The target was a Schlafen AlbA-2 domain-containing protein from Bacteroidota.

Target sequence, possibly one domain of the protein: MITANDIKLLVALGEGYNAEFKVSVPSKVRELTEEVCAFANAAGGVLLLGVNDANEIKGISIDNVKRSAIQNSLGDISPHLTCSINLIEVDGKTIGVIEVPSGPNKPYVL

Starting nanobody (VHH) binder: DVQLVESGGGLVQPGGSLRLSCAASESILGFPIMAWYRQGPGEQRELVAVINIDGKTAYADSVKGRFTISRDNAKNMVYLLMSNLRPEDTAVYYCNRIPYRPWGQGTQVTVSS

All structures and outcomes described here were computed by a predictive model rather than measured, and real binding may differ.

The first mutant combined P32K in CDR1, I53F in CDR2 and Y100N in CDR3. Binder P32 had rested against target N18, I53 had no consistent partner, and Y100 had contacted target M1 and I2 while hydrogen bonding to D6. The mutant scored below the parent sequence, which was kept. It could not be placed reliably on the target, possibly because it gave up the proline and tyrosine contacts together.

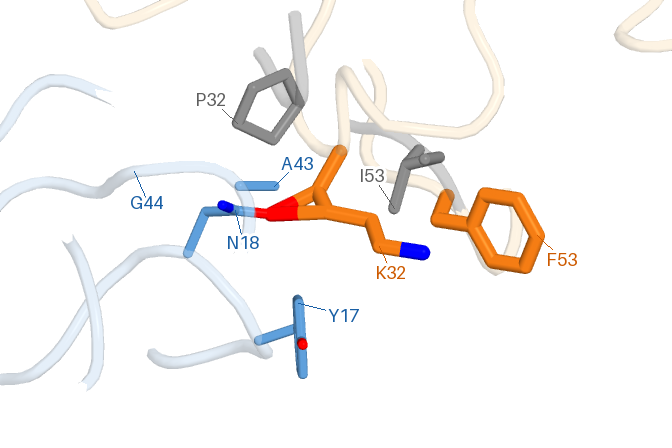
P32K and I53F are shown with old side chains in gray, new ones in orange, and target Y17, N18, A43 and G44 in blue. The close-ups each come from a single predicted structure, whose polar contacts are dashed; a bond that most other predictions lack is treated as absent in the text.

A58R replaced a CDR2 alanine that sat against the helical target residues A12 and L13. This mutant scored far below the parent sequence. No dependable binding arrangement emerged, suggesting that a long, charged side chain did not fit where a methyl group had met a nonpolar surface.

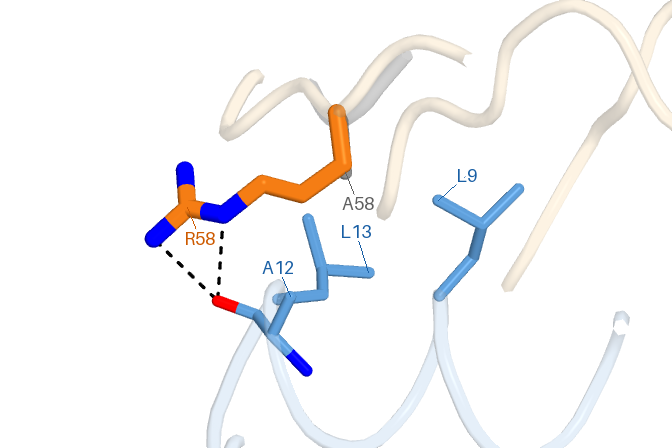
A58R is shown with target L9, A12 and L13.

L29V and G30N altered CDR1, where L29 had no lasting target contact and G30 only grazed target A43. The pair scored about level with the parent sequence and was not retained. V29 remained unengaged and N30 kept the same marginal contact, as might be expected at the edge of an interface.

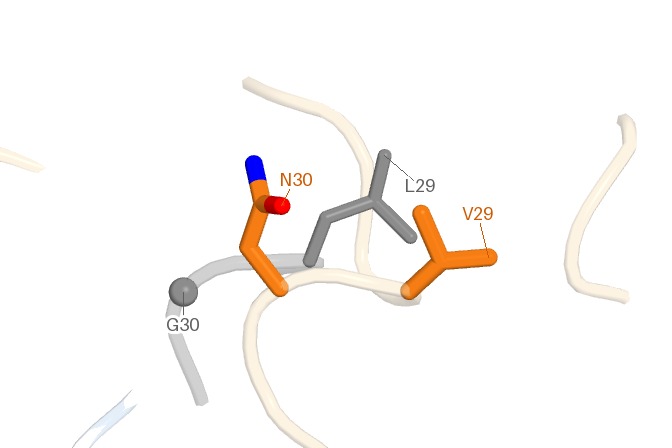
G30N and L29V are shown, with no target residue close enough to draw.

The next mutant paired I33M in CDR1 with Y59M in CDR2. I33 had contacted target L10 and N18, and Y59 had brushed target L9. The result was essentially a tie, and the parent sequence stayed. M33 lay against target L13, N18 and A19, while M59 still skimmed L9. Binder A58 lost target A12, and Y100 lost target I2 and its hydrogen bond to D6. Methionine may have preserved enough hydrophobic bulk to stand in for isoleucine.

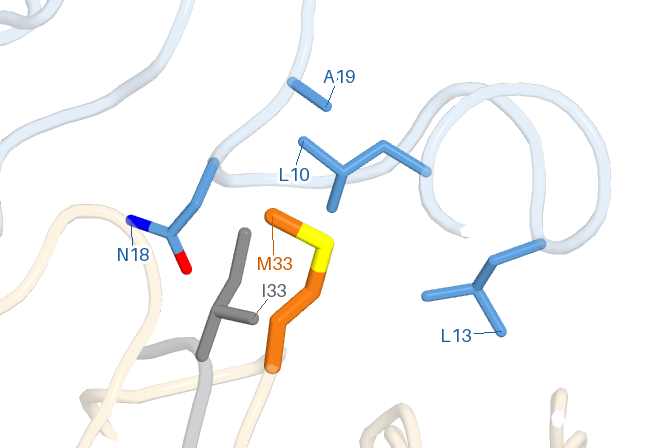
I33M is shown with target L10, L13, N18 and A19.

Y100F and R101G changed adjacent CDR3 residues. Y100 had engaged target M1, I2 and D6, whereas R101 had no regular partner. Scoring above the parent sequence, this mutant replaced it. F100, lacking the hydroxyl for a hydrogen bond, only brushed target M1 and D6, and G101 stayed clear of the target. These contacts did not explain the gain. Glycine may have eased the loop's conformation, but neither mutation was tested alone.

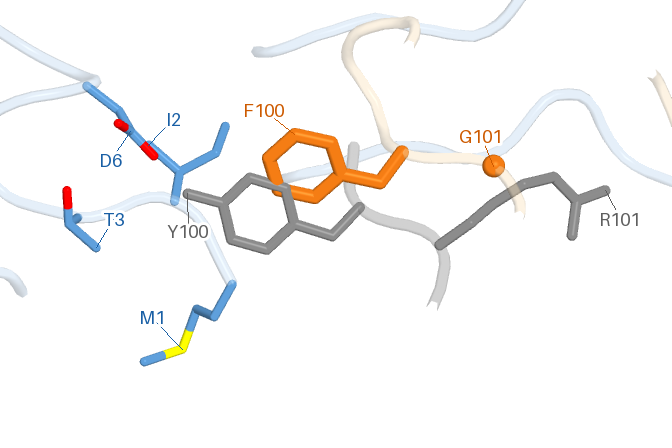
Y100F and R101G are shown with target M1, I2, T3 and D6.

V50I in CDR2 was combined with P99Y in CDR3. V50 had touched target L13, and P99 had lain against target G44, G45 and V46. The combination scored below the parent sequence. I50 reached target L9 as well as L13, while Y99 met target I2 and V46 but left the glycines. Binder I33 lost target L10, and binder Y37 lost its contact and hydrogen bond with target D6. The added bulk may have displaced these neighbors.

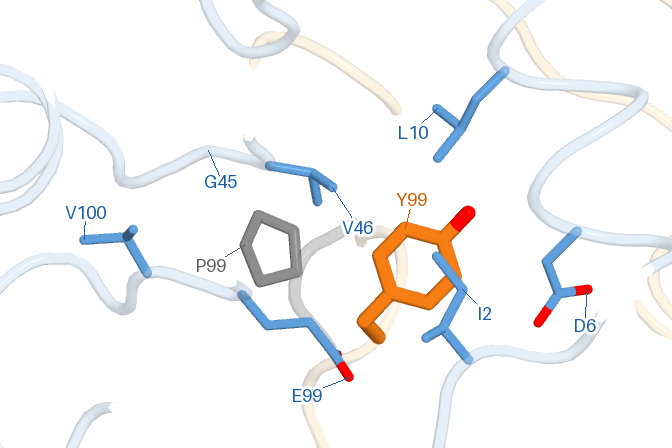
P99Y is shown with target residues including I2, D6, L10, G45 and V46.

P99T and F100Y changed the same proline, seated on target G44 to V46, and the phenylalanine that skimmed target M1 and D6. This mutant also scored below the parent sequence. T99 kept the target glycines but lost V46, Y100 found no consistent partner, and binder Y37 again parted from target D6. Threonine may have shaped the loop less well than proline, although the restored tyrosine could have contributed.

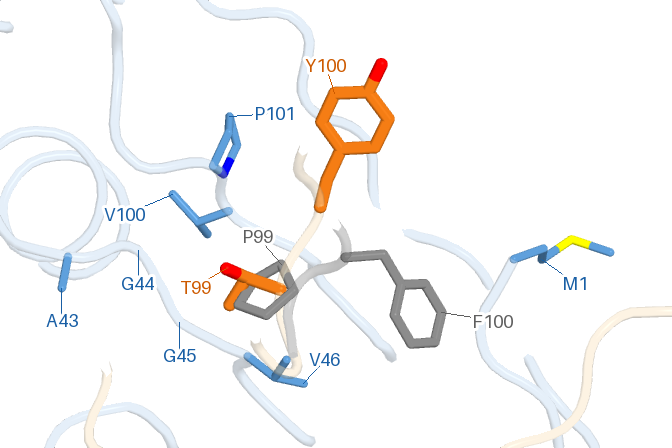
P99T and F100Y are shown with target M1, A43 to V46, V100 and P101.

Another mutant joined T57D in CDR2 to P99Y. T57 had made glancing contact with target L13, and P99 had covered target G44 to V46. It scored below the parent sequence. D57 remained peripheral, while Y99 spread over target I2, L10, G45 and V46, and binder F100 reached target P101. The contacts of binder I33 with target L10 and binder Y37 with target D6 disappeared in both P99Y mutants, pointing to the tyrosine as the likely disturbance.

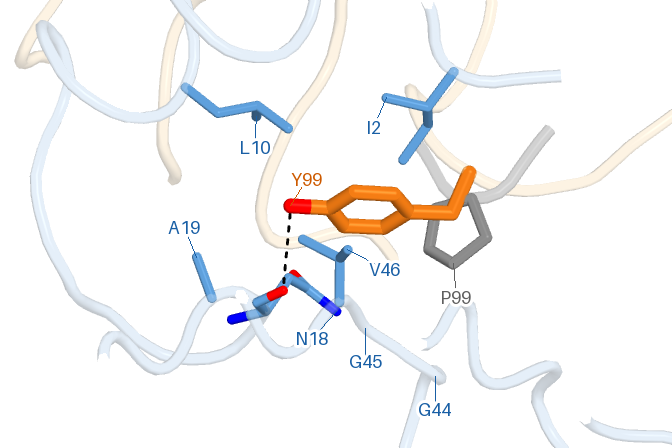
P99Y is shown with target I2, L10, N18, A19 and G44 to V46.

Y59I and R97M replaced a CDR2 tyrosine that grazed target L9 and a CDR3 arginine that hydrogen bonded to the backbone of target A43. The mutant scored above the parent sequence, and both mutations were carried forward. I59 still only grazed L9, and M97 had no stable contact. Elsewhere, the backbone of binder L47 hydrogen bonded to target N5, A60 met target L9 and F100 met target E99. The benefit was probably indirect, and came despite binder Y37 losing target D6.

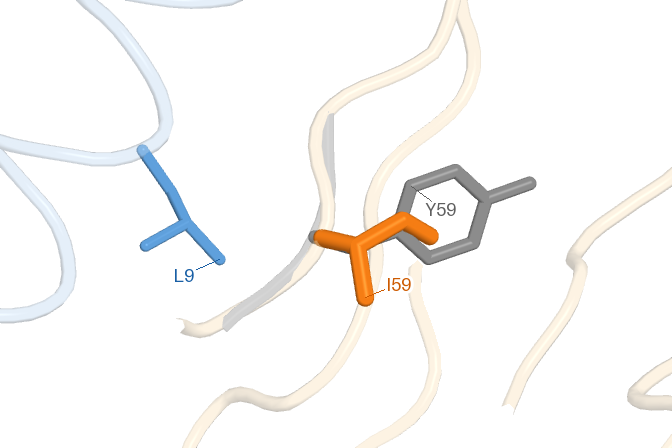
Y59I is shown with target L9.

A58V modestly enlarged the alanine facing target A12 and L13. It scored far below the parent sequence. V58 kept both contacts and added target L9, but binder L47 lost its hydrogen bond to target N5, and F100 lost target E99 and V100. Even a small branched side chain seemed to shift the binder on the helix, at a cost to distant contacts.

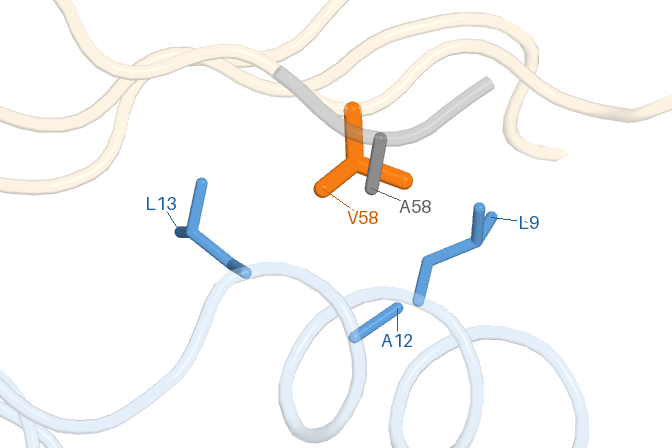
A58V is shown with target L9, A12 and L13.

I53Q, A58F and P99T were introduced together. I53 had been unengaged, A58 had faced target A12 and L13, and P99 had by now settled against target G45, V46 and E99. The triple mutant scored far below the parent sequence. Its position on the target was uncertain. Crowding by F58 would agree with the arginine and valine results, though the other mutations could have shared the cost.

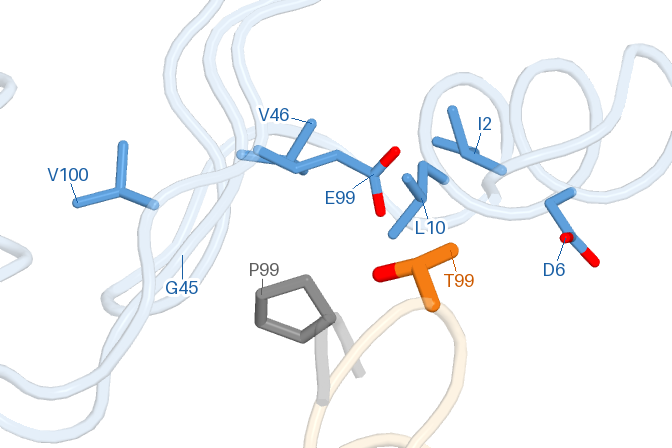
P99T is shown with target residues including G45, V46 and E99.

G30L, K56L and P99L put a leucine in each CDR. G30 had skimmed target A43, K56 had contacted target L13 and hydrogen bonded to its backbone, and P99 had met target G45, V46 and E99. Together they scored far below the parent sequence. L30 remained marginal, L56 lost the hydrogen bond and scarcely reached L13, and L99 contacted target I2 instead of the proline's partners. The losses at binder positions 56 and 99 were the likelier causes.

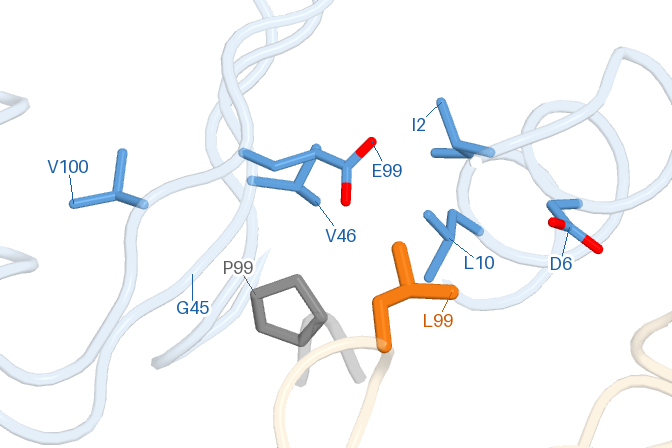
P99L is shown with target residues including I2, G45, V46 and E99.

G30I changed only the CDR1 glycine that skimmed target A43. It scored above the parent sequence and was adopted. I30 made no closer contact, and binder L47 lost its hydrogen bond to target N5, so the contacts offered no explanation. A branched residue in place of flexible glycine may have restrained the loop.

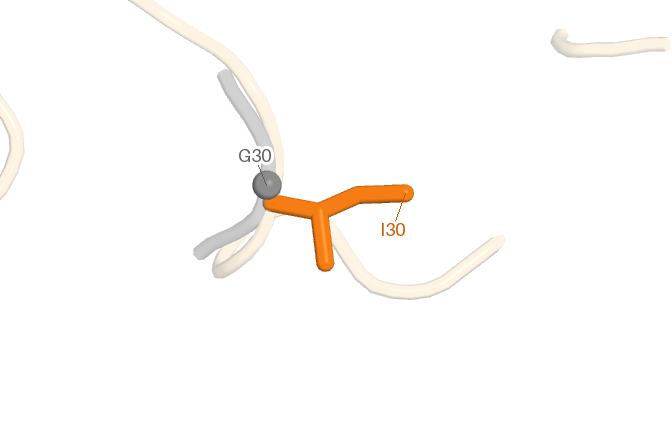
G30I is shown, with no target residue close enough to draw.

L29E and P32F altered the unengaged CDR1 leucine and the proline resting on target N18. The pair scored far below the parent sequence. E29 found no partner, while F32 left N18 for target A43, which binder F31 also reached. The new charge or a rearranged loop could have been responsible, but the two mutations' effects could not be separated.

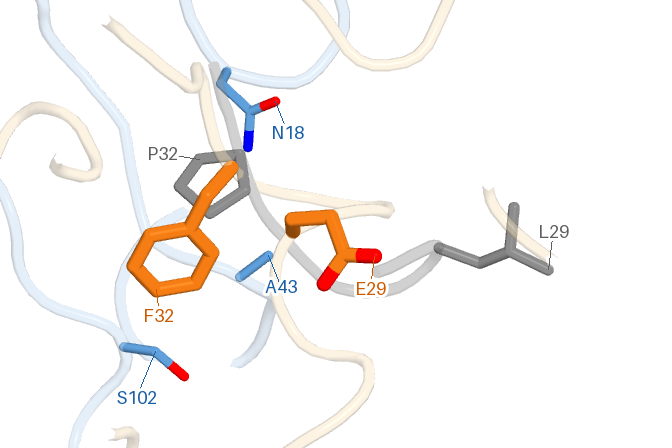
P32F and L29E are shown with target N18, A43 and S102.

P32F was next combined with V50L and the reversion M97R. P32 had touched target N18, V50 had touched target L13, and M97 had no steady partner. This mutant scored above the parent sequence and took its place. L50 spanned target L9, L10 and L13, F32 met target A43, and R97 did not recover its hydrogen bond. The backbone of binder I33 gained a hydrogen bond to target N18, and I53 reached target Y17, while I98 lost target L10. Fuller coverage of the leucine patch and a better seated CDR1 plausibly helped, although no mutation was isolated. F32 was evidently acceptable in this setting.

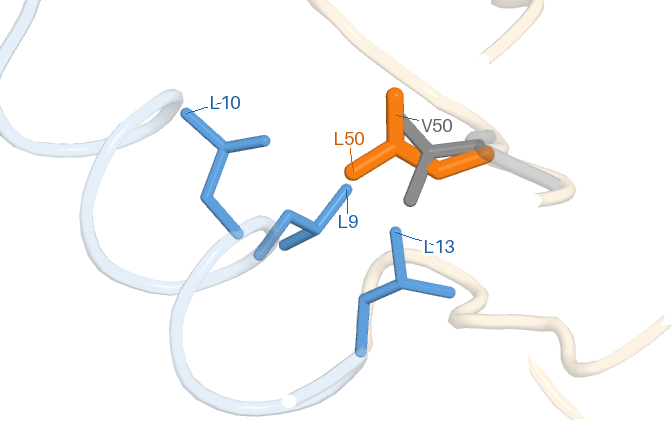
V50L is shown with target L9, L10 and L13.

F32Y and P99F changed the phenylalanine on target A43 and the proline on target G45, V46 and E99. The mutant scored far below the parent sequence. Y32 kept A43, whereas F99 contacted target I2, L10, V46 and E99 but left G45. As with tyrosine at position 99, extra hydrophobic contacts apparently failed to replace proline's compact, rigid shape, though a cost from Y32 was not excluded.

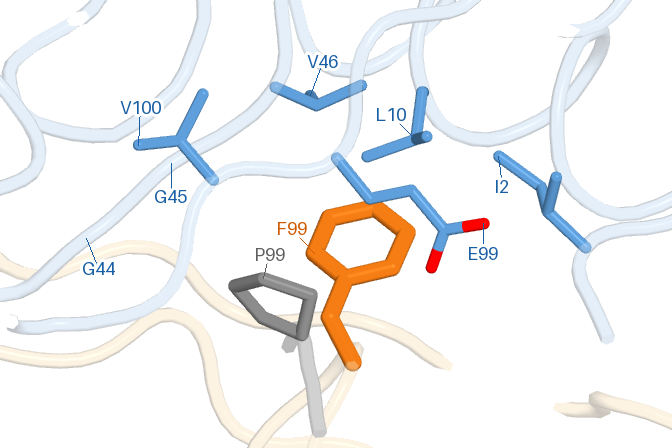
P99F is shown with target residues including I2, L10, G45, V46 and E99.

P99E alone replaced the proline lying against target G45, V46 and E99. It, too, scored far below the parent sequence. The new glutamate sat near the acidic target residues D6 and E99, where repulsion probably compounded the loss of proline. Other loops shifted as well. Binder F32 gained target Y17 and N18, I33 traded its side-on contact with target N18 for G16, F31 lost its backbone hydrogen bond to N18, and I53 left Y17.

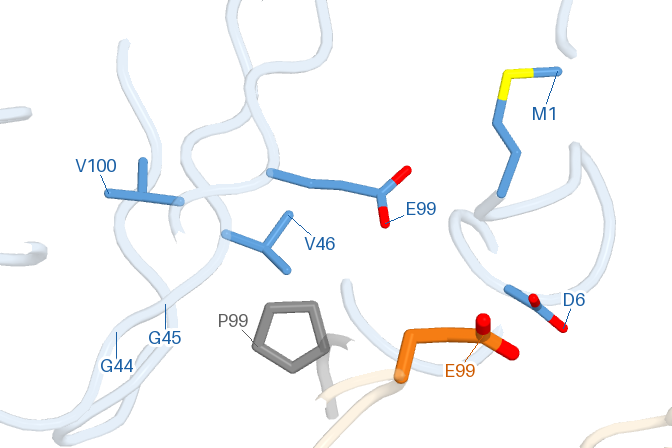
P99E is shown with target residues including D6, G45, V46 and E99.

F32H and I33S made CDR1 more polar. F32 had rested on target A43, and I33 had contacted target L13 and N18, with a backbone hydrogen bond to the latter. The double mutant scored far below the parent sequence. H32 only brushed N18 and A43, and S33 retained just the hydrogen bond. Binder Y37 gained target D6 and P99 exchanged target V46 for G44, while F100 lost target E99 and V100. Reduced hydrophobic contact was the likely cost.

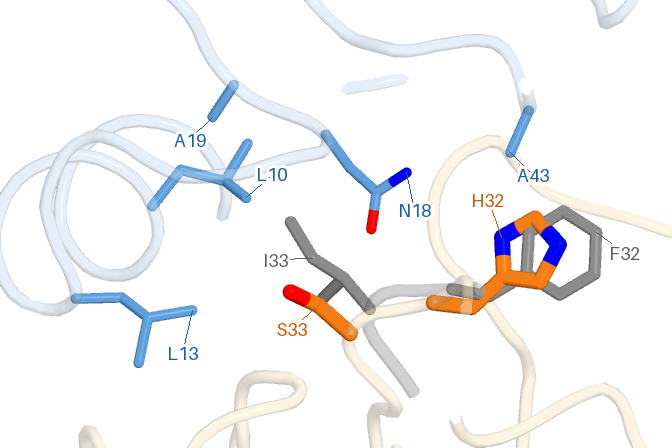
I33S and F32H are shown with target L10, L13, N18, A19 and A43.

I33G removed the side chain that lay against target L13 and N18. This single mutation scored far below the parent sequence. G33 hardly reached N18, and binder F31 lost its backbone hydrogen bond to that residue. Binder A58 and A60 lost target A12 and L9, respectively, although P99 gained target N18. Together with the methionine and serine mutants, this suggested that hydrophobic bulk at position 33 supported the surrounding interface.

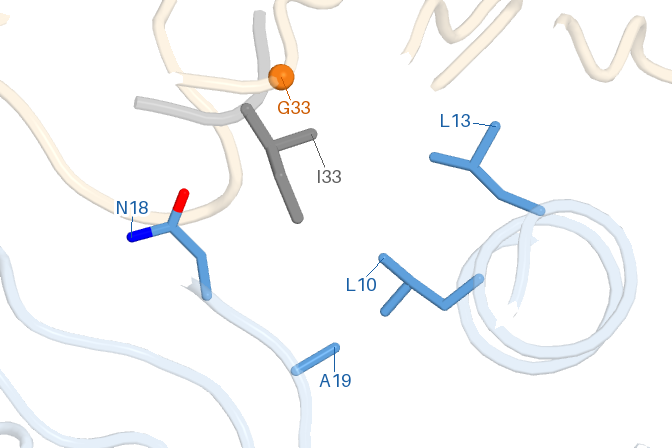
I33G is shown with target L10, L13, N18 and A19.

The best design was the parent sequence produced by P32F, V50L and M97R. It differed from the start by G30I, P32F, V50L, Y59I, Y100F and R101G, scored far above it, and had a confidently predicted interface.

Final sequence: DVQLVESGGGLVQPGGSLRLSCAASESILIFFIMAWYRQGPGEQRELVALINIDGKTAIADSVKGRFTISRDNAKNMVYLLMSNLRPEDTAVYYCNRIPFGPWGQGTQVTVSS

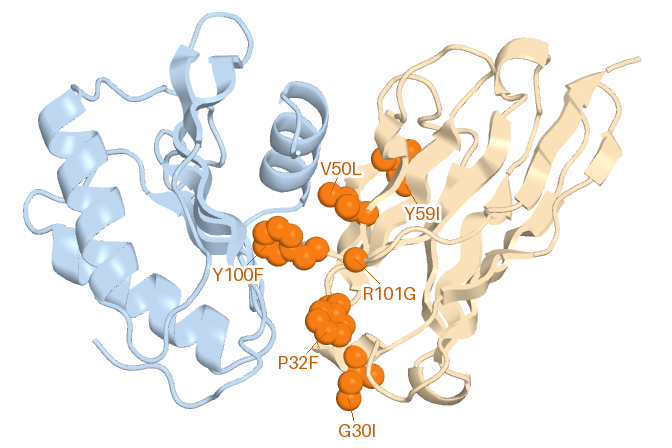
The final complex is shown with the target in pale blue, the binder in pale orange, and side chains differing from the start as orange spheres.

Overall, the predictions favored a binder that covered the target's helical L9, L10 and L13 with aliphatic side chains. Binder L47, L50 and I33 supplied these, flanked by N52, A60 and a lysine at 56 that hydrogen bonded to the backbone of target L13. Position 58, against target A12 and L13, favored alanine over every larger residue tried. In CDR1, the backbones of F31 and I33 hydrogen bonded to target N18 and the ring of F32 met target A43, while nearby I53 contacted target Y17. In CDR3, the preferred pair was proline at 99, against target G45, V46 and E99, and phenylalanine at 100, against target E99 to P101. The predictions argued against enlarging binder position 58, shrinking position 33, or replacing P99, particularly with an acidic residue near target D6 and E99.